The target is a phosphoesterase from Candidatus Lokiarchaeota archaeon.

Target sequence: MHIGIVSDTHVFMKTDFSGLIKRLRQHFGDVDLIIHAGDICTLEFLEALEKVAPVEAVCGNSDDSSIRDKLDFVKFLNIDKFRIGICHNELSPSIIKQENINIVISGHTHIPEIREEPGVLFLNPGSTTFPKSPPLNVKFQKRRVPLPTVIILELDGDISSAFIYSFMVNEESS

Starting minibinder sequence: MSEEERLRFRIREVRDEEEAADNNVFVRDGGKRLAVDIEGEISLETRREIQRLLIEIMKERRRQ

Predicted starting complex, target first:
């Protein structure tokens, strides 16, 4: 199953999102499902995204009342052999264990992440709109200009594969 | 050609506590995990092809 993962799109009321939708259509043109991990922020954008592919979405901390009235804060999916938990803030270890989650999808930080722990894959697609650099840590860290990102997830039986895709919104560079 | 240019693609086994790097492709089969480190500009379509190839490799290793 081919899945596009996006988060923190932050499309506010009366914002022109045609460029962002065009890019997401290019990136997700062949996906079976889009997962949006919250901070959408308007129903108009969510409806436009649903025209690209079927959408499973959760509400985030910056979503307006139209989104908060429509979407849950947590969603669980079963796809192939995987139990997926979607929440804007990363699910707690107790919920991950209680719900038998193998894949945790979150947003909020605007920092893309693929992280593994025994039995659990953690995915954060970052932000298409307000990307952030990771915080400085004691290990070597390459500082880079943060770019808009998504995650492409492929599920096939009990095999999972994911990558972060960084892109420029401006199509003139190539 | 420098050795840095030869590391444009690197396949490695993922161990514990792996942090994401930009444009990595990961594949996971229960206990085994692989990553492809990608340096430089590669199309989304090429990354998808790498992803599918890694899935097929993992399937082949399981069949014996």
């Amino acid at each position: 199953m081919h899945i596009g993962i996006v988060s923190d799109t932050h499309v506010f009321m009366k914002t022109d999102f045609s460029g962002l939708i065009k890019r997401l259509r290019q990136h997700f043109g062949d996906v079976d499902l889009i997962i949006h991990a919250g901070d959408i922020c308007t129903l108009e954008f969510l409806e436009a995204l649903e025209k690209v592919a079927p959408v499973e979405a959760v509400c985030g901390n910056s979503d307006d009342s139209s989104i908060r009235d429509k979407l849950d804060f947590v969603k669980f999916l079963n796809i192939d052999k995987f139990r997926i938990g979607i929440c804007h803030n990363e699910l707690s270890p107790s919920i991950i264990k209680q719900e038998n989650i193998n894949i945790v999808i979150s947003g909020h930080t605007h920092i893309p992440e693929i992280r593994e722990e025994p039995g659990v894959l953690f995915l954060n697609p970052g932000s298409t709109t307000f990307p952030k650099s990771p915080p400085l840590n004691v290990k070597f860290q390459k500082r880079r200009v943060p770019l808009p990102t998504v995650i492409i997830l492929e599920l096939d039986g009990d095999i999972s594969s994911a990558f972060i895709y960084s892109f420029m919104v401006n199509e003139e560079s190539s | 050609m420098s050795e840095e240019e030869r590391l444009r693609f690197r396949i490695r086994e993922v161990r514990d506590e792996e942090e994401a790097a930009d444009n990595n492709v990961f594949v996971r089969d229960g206990g085994k995990r692989l990553a492809v480190d990608i340096e430089g500009e590669i199309s989304l379509e090429t990354r998808r092809e790498i992803q599918r190839l890694l899935i097929e490799i993992m399937k082949e290793r399981r069949r014996q």

All structures and binding effects described here are model predictions, and none was measured experimentally.

The first variant changed R to S at position 47 of the binder, a helix residue that lay against the target's F163 and Y165. The mutation was predicted to be deleterious, and the binder could no longer be placed with confidence. Serine was probably too small and polar to cover these aromatic rings.

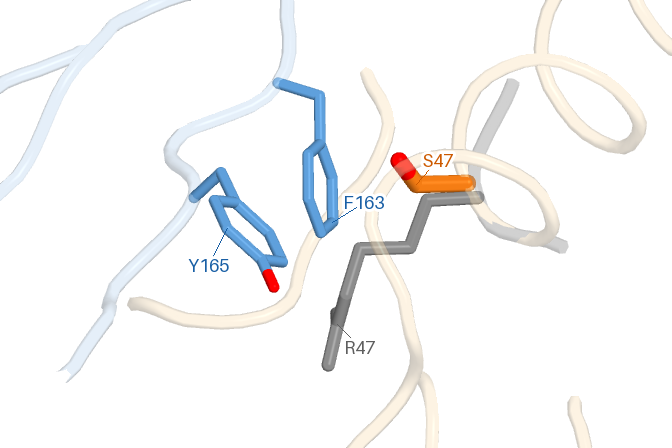
R to S at position 47 near target F163 and Y165, with the old side chain gray, the new one orange and target residues blue. These views use one predicted model apiece and draw its polar contacts as dashes; the discussion ignores those that don't recur across predictions.

In the same helix, I to A at position 55 shortened a side chain that touched target E154, D156, I159 and S161. This was computed to be unfavorable. No reliable pose emerged, perhaps because a methyl group could not fill the space among those residues.

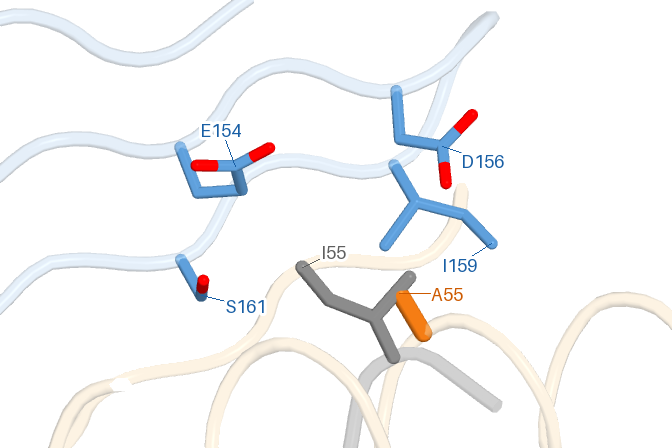
I to A at position 55, with target E154, D156, I159 and S161.

Q to W at position 51 replaced a helix glutamine that touched target E154 and F163 and hydrogen-bonded to S161 and the backbone of I152. By the model, this variant was less likely to bind. Its placement was uncertain; tryptophan was plausibly too bulky and unable to reproduce the amide's hydrogen bonds.

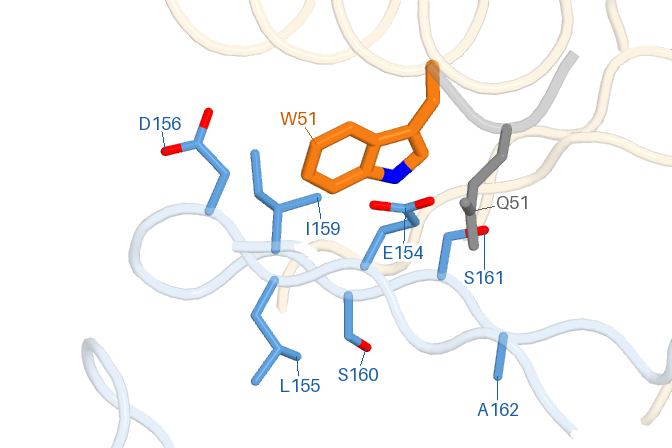
Q to W at position 51, with target residues including E154, S161 and A162.

On the binder's second strand, D to Q at position 22 removed a salt bridge to target R144. The change was predicted to be neutral and was not kept. Glutamine only grazed target P112 and S166, so the bridge had apparently contributed little.

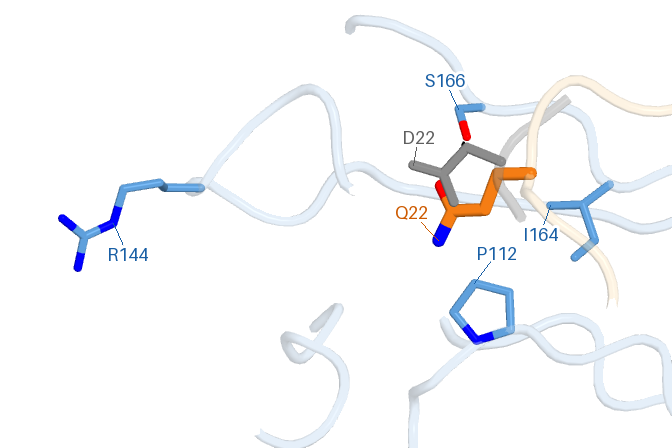
D to Q at position 22, with target P112, R144, I164 and S166.

K to D at position 59 reversed the charge of a helix residue that touched target I159 and formed a salt bridge with D156. The model rated it unfavorable and found no dependable pose. An attraction to this acidic part of the target had probably become a repulsion.

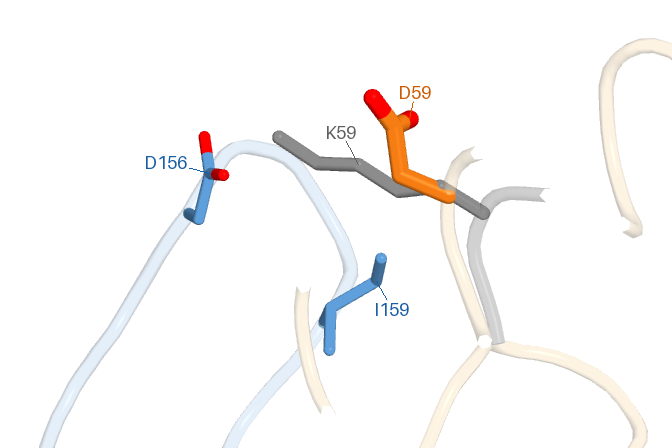
K to D at position 59, with target D156 and I159.

One variant combined V to S at position 27 with R to T at position 28, both on the second strand. V27 had rested on target S161, while R28 touched G119, formed a salt bridge with E116 and shared a backbone hydrogen bond with S160. The pair was predicted to be deleterious, leaving the binding mode unresolved. Lost packing or the missing positive charge could have been responsible.

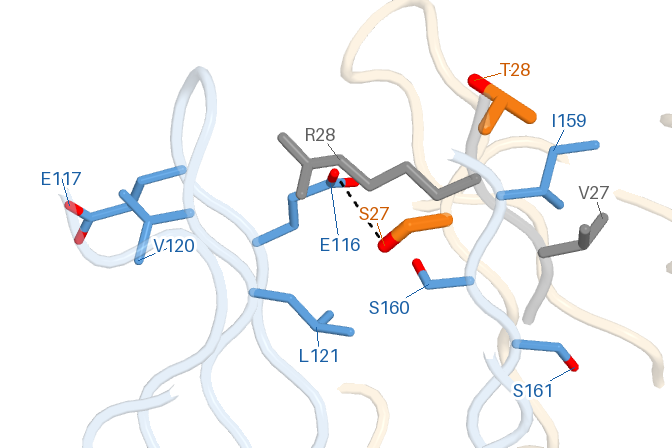
V to S at position 27 and R to T at position 28, with target residues including E116, S160 and S161.

Next came E to I at position 18 with D to F at position 22. The binder's loop residue E18 had skimmed target R115 and E116, and D22 had paired with R144. This variant was less likely to bind, by the model. Without a trustworthy pose, neither hydrophobic replacement could be singled out.

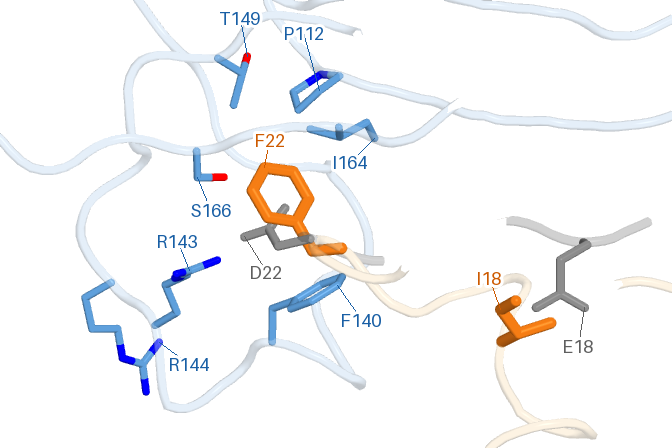
E to I at position 18 and D to F at position 22, with target residues including P112, F140 and R144.

R to L at position 47 replaced the arginine lying on target F163 and Y165. It was predicted to be beneficial, and this variant became the parent sequence. Leucine kept both contacts, while binder R62 gained target I159 and a few contacts elsewhere lapsed. Together with the serine result, this suggested that the rings favored nonpolar bulk and needed no charge.

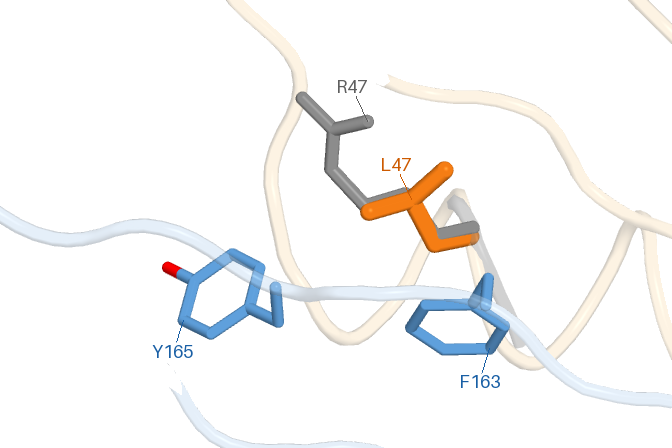
R to L at position 47, with target F163 and Y165.

L to P at position 44 altered a helix residue touching target H27, F163 and Y165. The mutation was computed to be unfavorable. Proline retained only H27, and binder R48 and Q51 also lost F163. It probably covered the rings poorly and may have disturbed the helix.

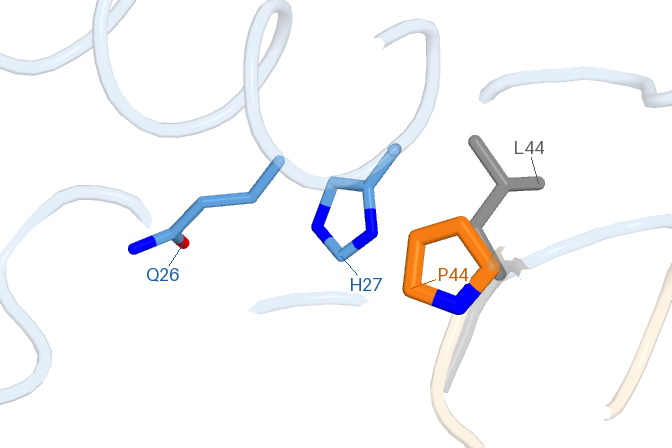
L to P at position 44, with target Q26 and H27 and the old binder overlaid on the new pose.

E to T at position 17 changed a loop residue that only brushed target E116 and E117. The predicted effect was neutral, so the parent sequence stayed. Threonine settled against E116, apparently too modest a gain to matter.

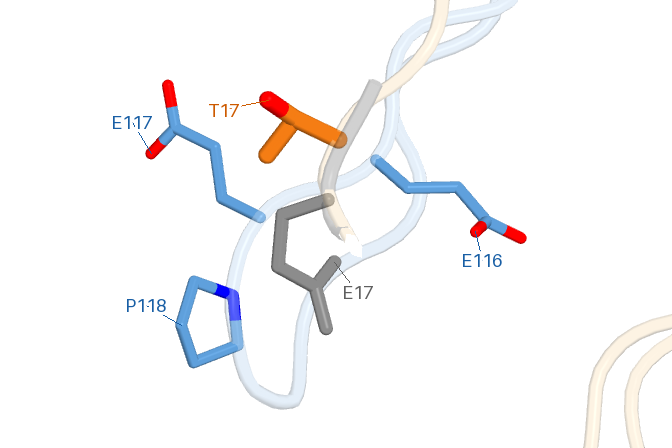
E to T at position 17, with target E116, E117 and P118.

D to K at position 22 reversed the charge of a residue that by now had no lasting target contact. The model found this variant about as likely to bind, and it was set aside. Lysine found no stable partner either, again suggesting that charge mattered little here.

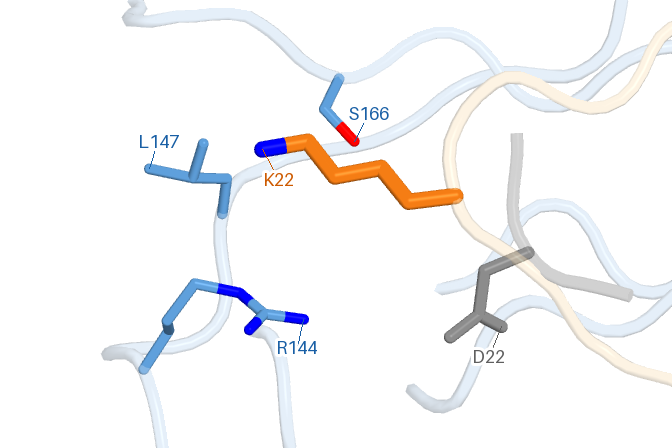
D to K at position 22, with target R144, L147 and S166.

E to W at position 19 was paired with L to I at position 47. In the binder's loop, E19 had lightly touched target I114 and R115, while L47 covered F163 and Y165. The combination was computed to be unfavorable. Tryptophan made only glancing contacts with target E113, I114, R115 and F140, and isoleucine kept both rings. The contacts did not explain the decline, and either mutation could have caused it.

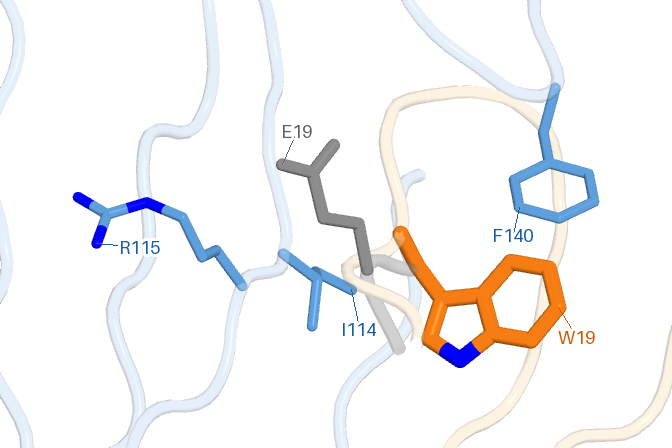
E to W at position 19, with target I114, R115 and F140.

Two second-strand mutations followed: N to Y at position 23 and F to L at position 26. N23 had grazed target I164, and F26 had hydrogen-bonded to the backbone of S161 and A162. By the model, this variant was more likely to bind, and both mutations entered the parent sequence. Y23 lay against target I114, L26 kept the backbone bonds and added E116, and binder R28 shifted its packing from E116 to L121. A closer fit along the strand may have helped, though neither mutation could be credited alone.

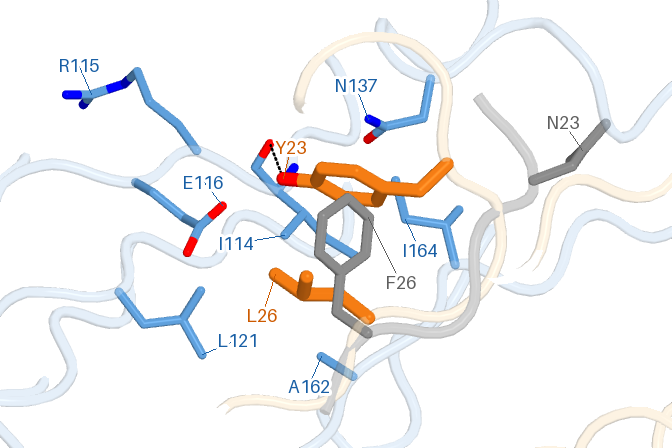
N to Y at position 23 and F to L at position 26, with target residues including I114, E116, A162 and I164.

L to I at position 44 revisited the residue on target H27, F163 and Y165. This was predicted to be neutral and was not carried forward. Isoleucine held all three contacts and added target I152; unlike proline, it seemed to supply enough nonpolar reach.

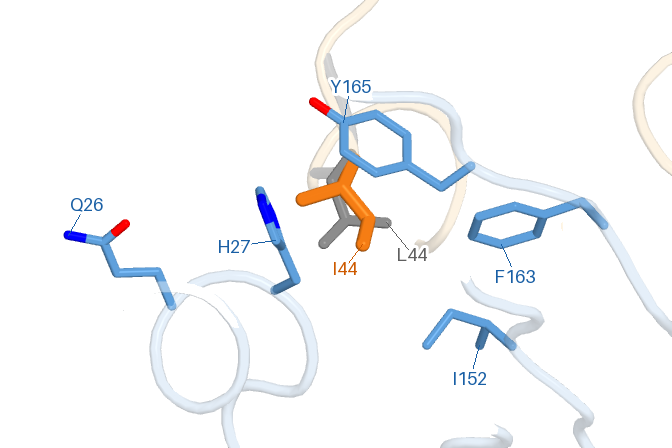
L to I at position 44, with target residues including H27, I152, F163 and Y165.

E to L at position 17 replaced a glutamate that had no persistent target contact in the current parent sequence. The mutation was computed to be favorable and was retained. Leucine reached target I114, and binder Y23 now rested on Y165. A larger, greasier side chain than threonine probably allowed the loop to cover this hydrophobic spot.

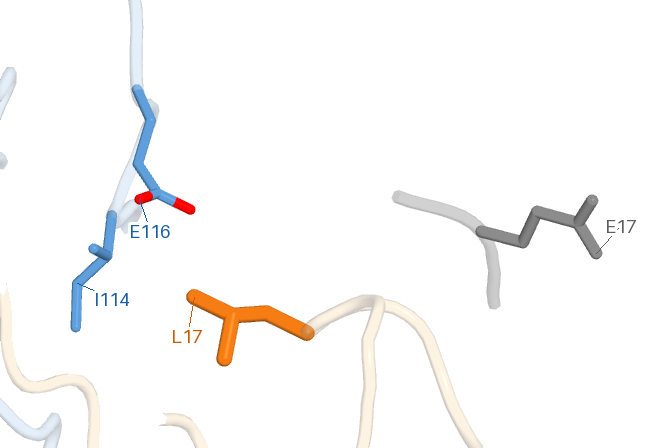
E to L at position 17, with target I114 and E116 and the old binder overlaid on the new pose.

Y to R at position 23 exchanged the tyrosine resting on target Y165. The model predicted a deleterious effect. Arginine made no sustained contact, which suggested that the ring had provided useful packing.

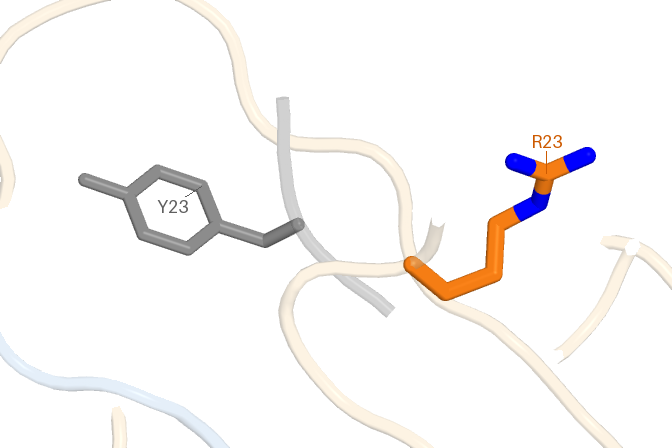
Y to R at position 23, with the old binder overlaid on the new pose and no target residue near enough to draw.

R to Y at position 28 came with G to T at position 30. R28 had formed a salt bridge with target E116, touched L121 and hydrogen-bonded to the backbone of E117, V120 and S160; the loop residue G30 had skimmed D158. This variant was far less likely to bind, by the model. Y28 kept only the S160 backbone bond, T30 had no stable contact, and binder L17, L26 and M58 lost packing. Dismantling the arginine's network was a likely cause, although replacing a flexible glycine may also have strained the loop.

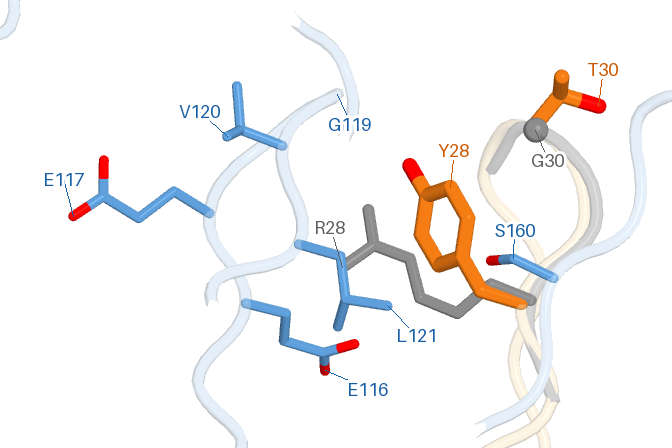
R to Y at position 28 and G to T at position 30, with target residues including E116, E117, V120, L121 and S160.

The best design carried L17, Y23, L26 and L47. It had a confidently modelled interface and was predicted to be far more likely to bind than the starting sequence.

Final sequence: MSEEERLRFRIREVRDLEEAADYNVLVRDGGKRLAVDIEGEISLETLREIQRLLIEIMKERRRQ

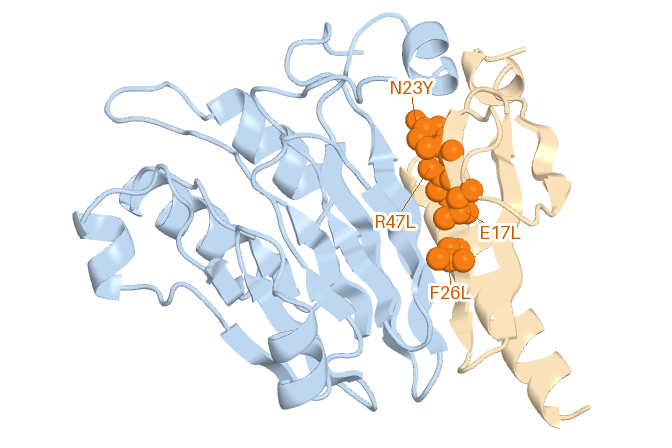
The whole final complex, with the target pale blue, the binder pale orange and side chains that differ from the start as orange spheres.

Overall, the predictions favored a binder whose helix and second strand gripped the target's strand around S160 to Y165. Target F163 and Y165 suited leucine at binder position 47, leucine or isoleucine at 44 and tyrosine at 23, while target I114 suited leucine at 17. Along the binder's helix, the model preferred hydrogen-bonding glutamine at 51, a bulky aliphatic residue at 55 and a positive charge at 59, facing target D156. On the strand, it favored backbone pairing through positions 26 and 28, with arginine at 28 reaching target E116, although that arginine was never mutated alone. Position 22 tolerated polar residues of any charge tried. The predictions argued against small side chains at 47 and 55, proline at 44, tryptophan at 51, arginine at 23 and an acid at 59.